# Antibody Fv variants against an OsmC family protein

The target, an OsmC family protein from Paenibacillaceae: MISVLWSNHSYTVNSDNTYEAPAGARQSPMDILCESLGMCIAVSLVRLMGDAGLDSNLLTVEVVPHKAHGGAPRVENMNVSVIFPGALSTEIKEKLLLQASRVCTIGNTLKRGSEITYEIKP

The starting Fv: VH: EVQLVQSGAEVKKPGASVKVSCKASGYTFTDWYMHWVRQAPGQGLEWIGGINLKYGRTVYRRKFQGRVTMTADTSTSTVYMELSSLRSEDTAVYYCARVGEGNELDVWGQGTLVTVSS VL: DVQVTQSPSSLSASVGDRVTITCRSSQSPKYEVLSLLLSWYLHKPGKAPQLLIYEASKRASGVPDRFSGSGSGTDFTLTISSLQPEDFATYYCMQNSQKNLTFGQGTKVEIK

Predicted starting complex, target first:
């Protein structure tokens, strides 16, 4: 699980280290993927909440990936959980998350897929 | 019962400062945000700013930035608003109000009249 | 800077009348959540303001069902279905905007 916390104008990222980093790397590729999604959603929510005049301090985004059990190695789904600060109603939280998810480039890319091309450089 | 009780009326000279208190009761003080609103004579309601009581983080309307300071004392469940460099146009009734789940002002203090005159 | 304009600025009405007050934002309705970040208040001289409607359409506790709120985007309406003697007051809407809360200029409802 990757956790992204927005507090005091700063983002803090934590991992439960479920996926081991390869030699010489600080994070596993899986952790980097989850962090990218979690950060994208967090940044989108912080901007949206600020533009809507809502306090975003202590906003937390958690991402849990689930690998496919069969077929090609891939992430089958990713669960994104959001913890909103303060006492906001469920209806307001749902609208905030919906709008943030629509403008999140990483989330849209993962849902729709991208063409990947390869090139060998000299 | 949720209640907000404010300090009494104040008379100040131009250039002075005023500090208004707002004591909360009947709810978990740090779980809720507090805002301040004023009404000058013959005018509408005007939002001044607010404070997150858990961390003491503040947001101020741009008009008041640099002249207003909001603080809280969790041991007494009291919020303070200090307005400095007072002018005659700062004469108003000042209200504290608790922020509800829709970001509305659901519970209001009784108001504090601040009069700025030479 | 977002402006919030109420219409009308004042009106005269009789007990039993249906009263409609509108609140309009100068801000483009960029975010759907802004349609939920609007509230209505009643204010009488010498008293604290009183919350009537929050999240555009929800009545606050103890508010009679003759008060209703509606609208979305930039246009919102407070309706009093049958005006009572205690309803003569000034009414305000409040809308969230970027790092700010903005009250409308108020609508004074007077006895005819």
């Amino acid at each position: 699980m990757i956790s992204v916390l927005w507090s005091n104008h700063s983002y803090t990222v934590n991992s439960d280290n479920t996926y081991e980093a390869p030699a010489g790397a600080r994070q596993s590729p899986m952790d980097i993927l989850c962090e990218s999604l979690g950060m994208c959603i967090a940044v989108s929510l912080v901007r949206l909440m600020g533009d809507a005049g809502l306090d975003s301090n202590l906003l937390t985004v958690e991402v849990v990936p689930h690998k496919a059990h069969g077929g090609a190695p891939r992430v089958e789904n990713m669960n994104v959980s959001v913890i909103f600060p303060g006492a906001l109603s469920t209806e307001i939280k749902e609208k905030l998350l919906l709008q943030a998810s629509r403008v999140c480039t990483i989330g849209n890319t993962l849902k729709r897929g991208s063409e990947i091309t390869y090139e060998i450089k000299p | 019962e949720v209640q907000l009780v404010q300090s009494g009326a104040e008379v100040k000279k131009p250039g002075a400062s005023v500090k208004v208190s707002c004591k909360a009761s009947g709810y978990t003080f740090t779980d809720w945000y507090m805002h301040w609103v004023r009404q000058a004579p013959g005018q509408g309601l005007e939002w001044i700013g607010g404070i997150n009581l858990k961390y003491g983080r503040t947001v101020y309307r741009r008009k008041f930035q640099g002249r207003v300071t909001m603080t809280a004392d969790t041991s007494t469940s009291t919020v303070y608003m200090e307005l400095s460099s007072l002018r005659s146009e700062d004469t108003a009734v000042y209200y504290c109000a608790r922020v509800g789940e829709g970001n509305e002002l659901d519970v209001w203090g009784q108001g504090t009249l601040v009069t700025v005159s030479s | 800077d977002v402006q919030v304009t109420q219409s009308p600025s004042s009106l005269s009405a009789s007990v039993g009348d249906r009263v409609t007050i509108t609140c309009r934002s100068s801000q483009s309705p960029k975010y759907e959540v802004l349609s939920l970040l609007l509230s209505w208040y009643l204010h009488k001289p010498g008293k604290a303001p009183q919350l009537l409607i929050y999240e555009a359409s929800k009545r606050a506790s103890g508010v009679p069902d003759r008060f209703s709120g509606s609208g979305s985007g930039t246009d919102f309406t407070l309706t009093i279905s049958s005006l009572q003697p205690e309803d003569f007051a000034t009414y305000y809407c409040m809308q969230n905007s970027q790092k700010n809360l903005t009250f409308g200029q108020g609508t004074k409802v007077e006895i005819k």

Numbering is sequential along each chain, and binder residues are marked VH or VL. All structures and binding effects here are model predictions, not experimental findings.

The site spans two helix-and-loop stretches of the target, Leu48 to Leu58 and Ala87 to Gln99. VL Val33, Leu34, Leu36 and Leu37 cover a nonpolar patch that includes target Ala52, Leu54, Ile92 and Leu96. VL residues 96 to 99 hydrogen-bond to the target backbone from Gly50 to Gly53, while VH meets target Asp55 and the loop from Ala87 to Ser89. Each mutant is compared with the reference, the best design up to that point.

## VH Y33L and VL S97R

Versus the reference, this mutant is probably a far weaker binder. VH Tyr33 normally rests against target Asp55 and hydrogen-bonds to it, while VL Ser97 pairs its backbone with that of target Gly53. The mutant cannot be placed reliably. Losing the tyrosine hydroxyl or crowding the backbone pairing with arginine could each be responsible.

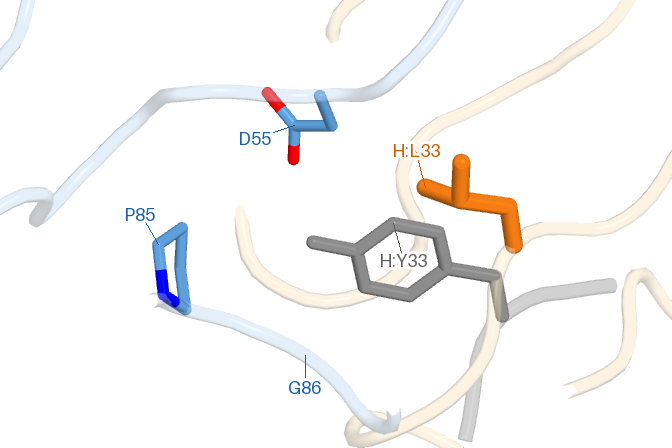
VH Y33L, with the old side chain in gray, the new one in orange, and target Asp55, Pro85 and Gly86 in blue. The close-ups each come from a single predicted structure, whose polar contacts are dashed; the text follows the consensus of the predictions, so the two can differ.

## VL K99Y

If tested, K99Y is expected to come out level with the reference. The backbone hydrogen bond to target Gly50 survives, and tyrosine adds some packing there. A contact made through the main chain plausibly depends little on the side chain. The swap is not kept.

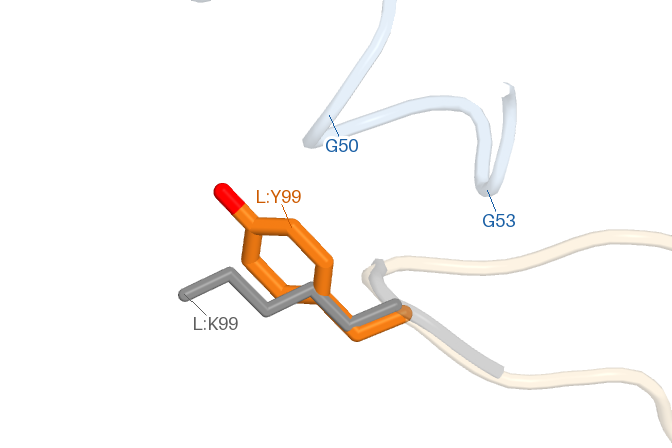
VL K99Y with target Gly50 and Gly53.

## VH L53P and VL Y31N

With these swaps introduced, predicted affinity rises, and the mutant becomes the reference. VL Tyr31 lies against target Leu48, Asp51 and Gln99 and hydrogen-bonds to Asp51; the smaller asparagine bonds to the Leu48 backbone instead. VH position 53 has no lasting target contact as either residue.

Elsewhere, VH Arg57 gains a salt bridge to target Asp55 and VL Glu32 reaches target Gln99, while VH Glu101 leaves target Leu88. The loops may settle differently, but neither swap can be credited alone.

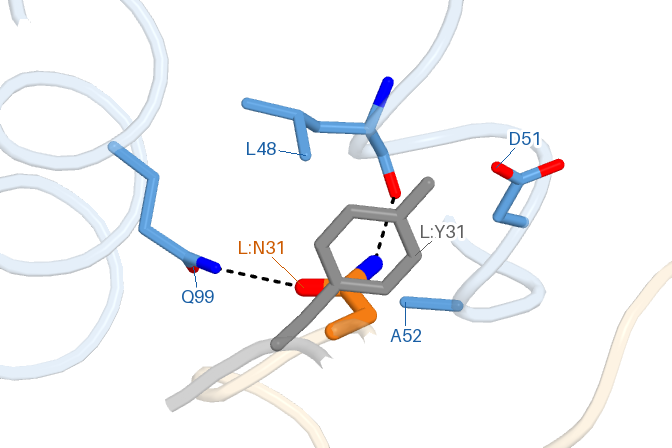
VL Y31N with target Leu48, Asp51, Ala52 and Gln99.

## VH N52R, VL V33L and VL Q98N

This mutant is predicted to bind far more weakly than the reference. Beforehand, VH Asn52 grazes target Asp55, VL Val33 contacts target Leu96 and Gln99, and VL Gln98 lies against target Asp51, bonded backbone to backbone. No dependable complex emerges afterward. The bulk of arginine or leucine may interfere, but the effects cannot be separated.

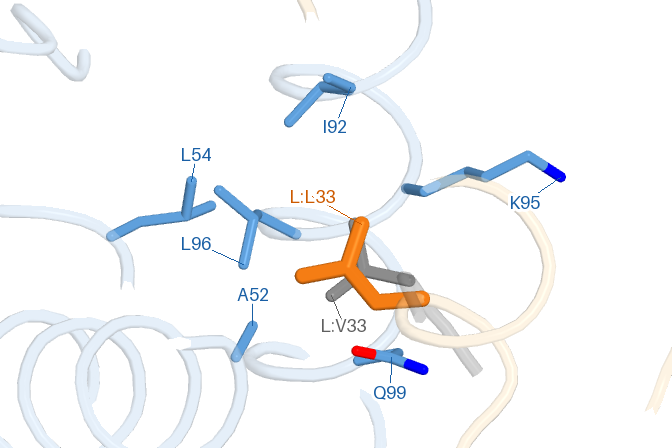
VL V33L with target Ala52, Leu54, Ile92, Lys95, Leu96 and Gln99.

## VH W32Y and VL Q98F

In a test, this pair is expected to match the reference. Tyrosine loses the contact of VH Trp32 with target Ala87. VL Phe98 preserves the packing and backbone bond to target Asp51 and also touches Gly50. The changes may be individually minor or may cancel, and neither is carried forward.

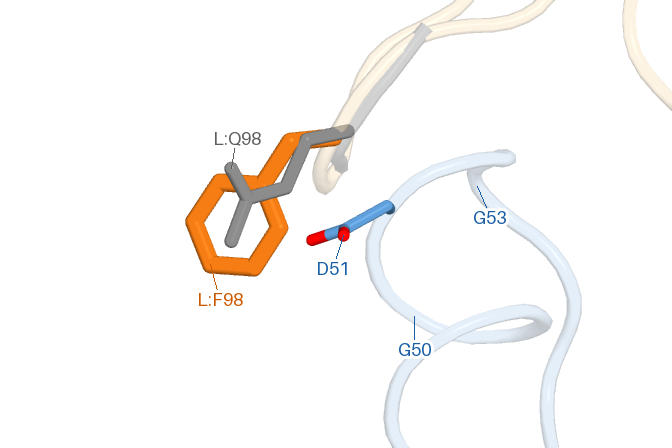
VL Q98F with target Gly50, Asp51 and Gly53.

## VH N103L

With N103L, computed affinity falls sharply. VH Asn103 sits against target Leu54, and the leucine mutant has no well-defined binding position. Although a nonpolar neighbor might seem to suit leucine, the flat, polar amide may fit better or help hold the shape of CDR-H3.

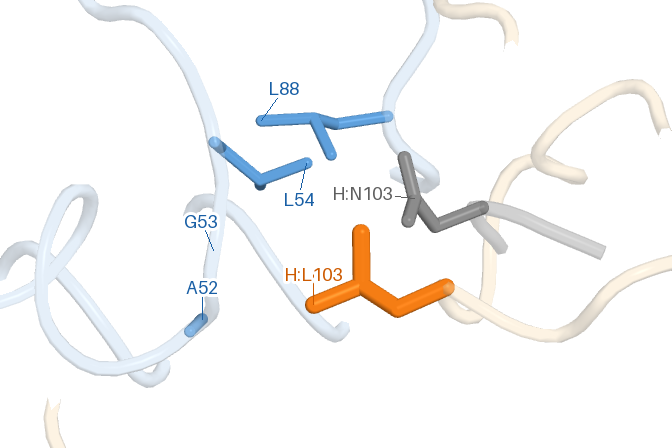
VH N103L with target Ala52, Gly53, Leu54 and Leu88.

## VL L34F

Versus the reference, L34F is modelled as a much weaker binder. VL Leu34 rests on target Ala52, whereas the mutant's placement is uncertain. Both side chains are nonpolar, which suggests that the larger, rigid ring does not fit this close to the helix.

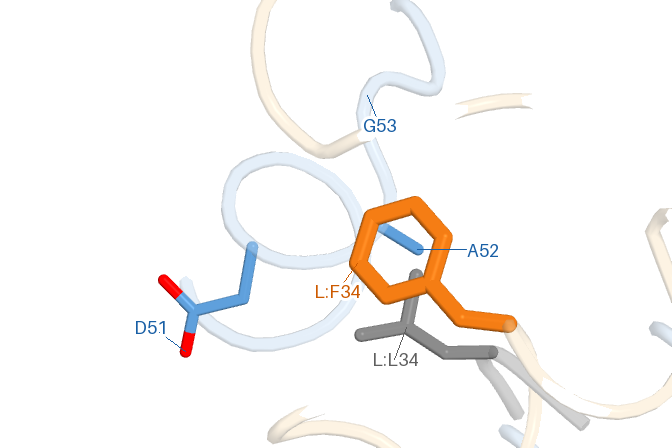
VL L34F with target Asp51, Ala52 and Gly53.

## VH M34I

M34I is predicted to finish level with the reference and is not kept. Neither methionine nor isoleucine steadily touches the target, consistent with a conservative swap outside the interface.

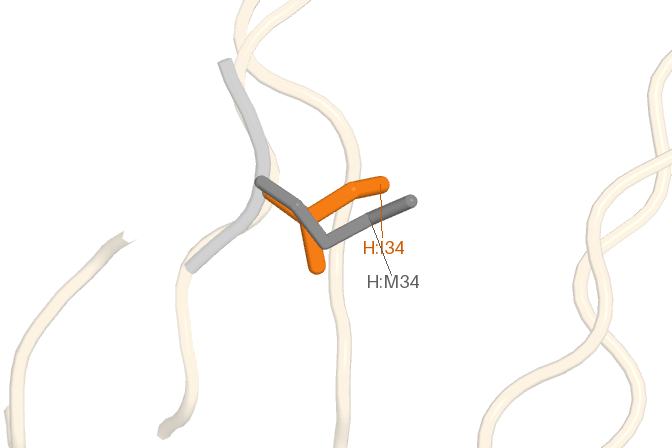
VH M34I, with no target residue close enough to draw.

## VL S97P

With S97P introduced, predicted affinity drops steeply. The backbone hydrogen bond from VL Ser97 to target Gly53 disappears, and proline only brushes target Asp51. VL Asn96 bonds anew to target Gly53 but releases Ala52; VL Val33 gains target Ala52, and VL Leu36 loses target Ile92. Proline lacks an amide hydrogen and restricts the backbone, so it probably distorts the pairing of this loop.

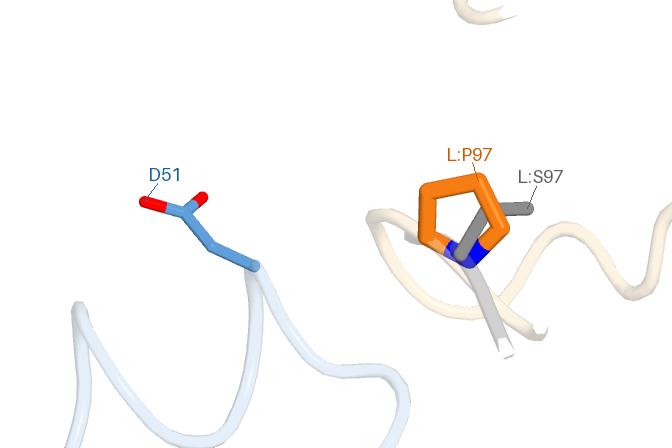
VL S97P with target Asp51.

## VL N31Y and VL L37V

Against the reference, this mutant is predicted to be far weaker. The swaps remove VL Asn31, which bonds to the target Leu48 backbone, and shorten VL Leu37, which touches target Leu54 and Ile92. The resulting complex is unresolved. Valine may fall short of the nonpolar patch, and the returning tyrosine may also contribute.

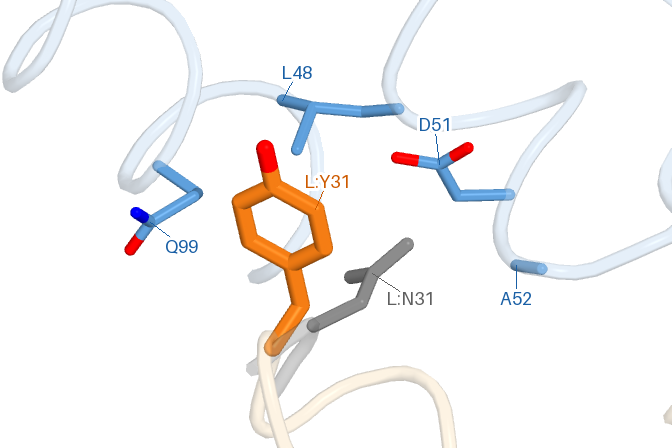
VL N31Y with target Leu48, Asp51, Ala52 and Gln99.

## VL L101G

If tested, L101G is expected to come out ahead, and it becomes the reference. Neither residue holds a target contact, so the effect appears indirect, perhaps through extra room or flexibility in CDR-L3. VH Asn52 gains a hydrogen bond to target Asp55, VH Glu101 regains target Leu88, and VL Val33 meets target Ile92. Meanwhile, VH Tyr55 loses its packing against target Leu58, and VH Arg57 releases target Asp55 and Asn57.

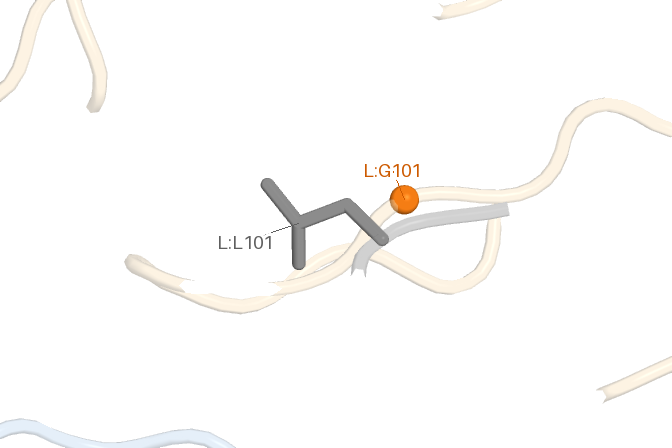
VL L101G, with no target residue close enough to draw.

## VH M34I on the L101G background

With M34I introduced here, predicted affinity holds steady. The position still makes no stable target contact, and methionine stays.

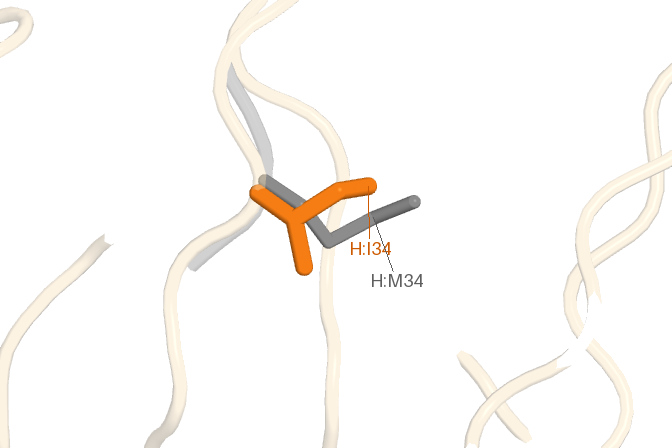
VH M34I, with no target residue within drawing range.

## VH N52H, Y55N and R57T

Versus the reference, this mutant is predicted to be the stronger binder, and all three swaps are kept. VH His52 only skims target Asp55, where asparagine makes a hydrogen bond. VH Asn55 and Thr57 give up marginal contacts, those of tyrosine with target Asn57 and Leu58 and of arginine with target His9. These contacts do not explain the gain.

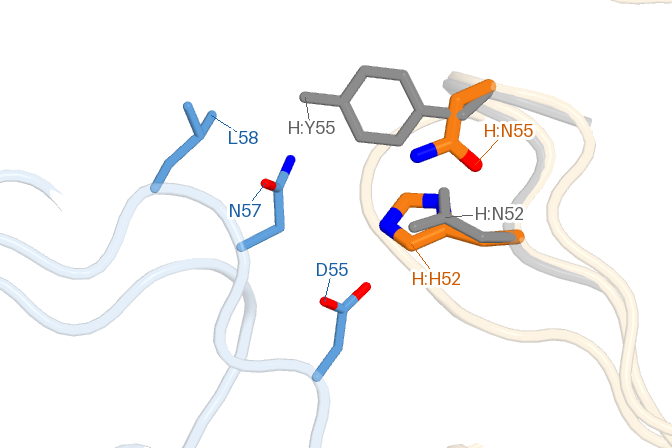
VH N52H and Y55N with target Asp55, Asn57 and Leu58.

## VL S97Y

S97Y is expected to come out far behind the reference. In this background, VL Ser97 hydrogen-bonds to the backbone of target Ala52 and Gly53 and sits against Gly53. The mutant yields no trustworthy bound arrangement, probably because a ring cannot occupy the space that serine fills.

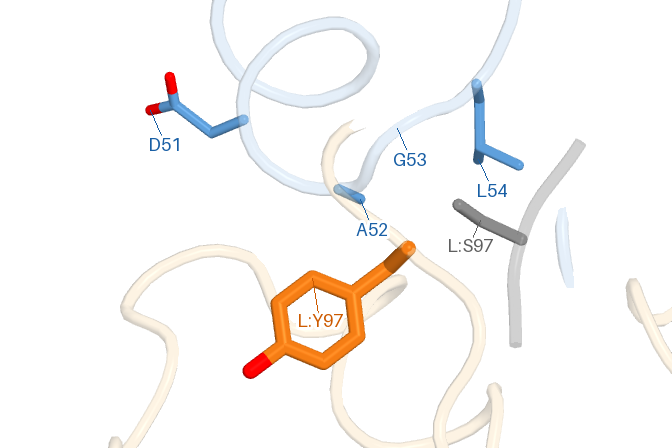
VL S97Y laid onto the reference pose, with target Asp51, Ala52, Gly53 and Leu54.

## The resulting design

The best design overall: VH: EVQLVQSGAEVKKPGASVKVSCKASGYTFTDWYMHWVRQAPGQGLEWIGGIHPKNGTTVYRRKFQGRVTMTADTSTSTVYMELSSLRSEDTAVYYCARVGEGNELDVWGQGTLVTVSS VL: DVQVTQSPSSLSASVGDRVTITCRSSQSPKNEVLSLLLSWYLHKPGKAPQLLIYEASKRASGVPDRFSGSGSGTDFTLTISSLQPEDFATYYCMQNSQKNGTFGQGTKVEIK

It carries VH N52H, L53P, Y55N and R57T with VL Y31N and L101G. It is predicted to bind far better than the start, with a confidently modelled interface.

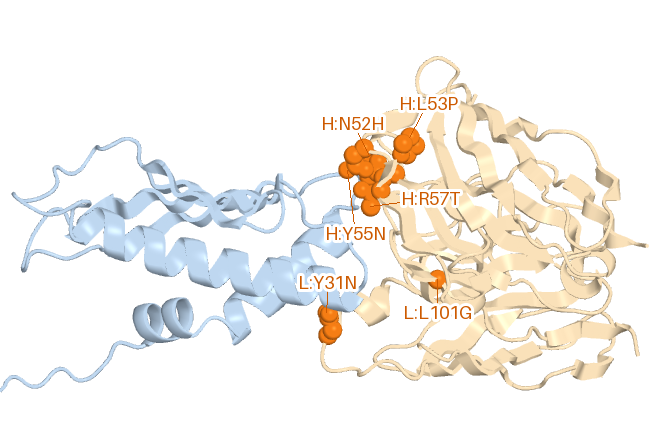
The final complex, with the target in pale blue, the binder in pale orange, and side chains that differ from the start as orange spheres.

## What the predictions favor

The predictions favor aliphatic side chains at VL 33, 34, 36 and 37 over target Ala52, Ile92 and Leu96. Beside them, VL 97 to 99 follow the target backbone around Gly53, with a small serine preferred at 97. Asparagine is preferred to leucine at VH 103, and glycine to leucine at VL 101. VL Asn31 and the VH CDR-H2 swaps are supported only in combination.

Polar contacts surround this core: VH Tyr33 with target Asp55, VH Glu101 and VL Glu55 with target Ser89, and salt bridges from VL Glu32 and Lys58 to target Arg102 and Glu91, respectively. None is probed alone.

The clearest changes to avoid are phenylalanine at VL 34, proline or tyrosine at VL 97, and leucine at VH 103. All alter residues that meet target Ala52 to Leu54, where the modelled fit appears to leave little room for a change of shape.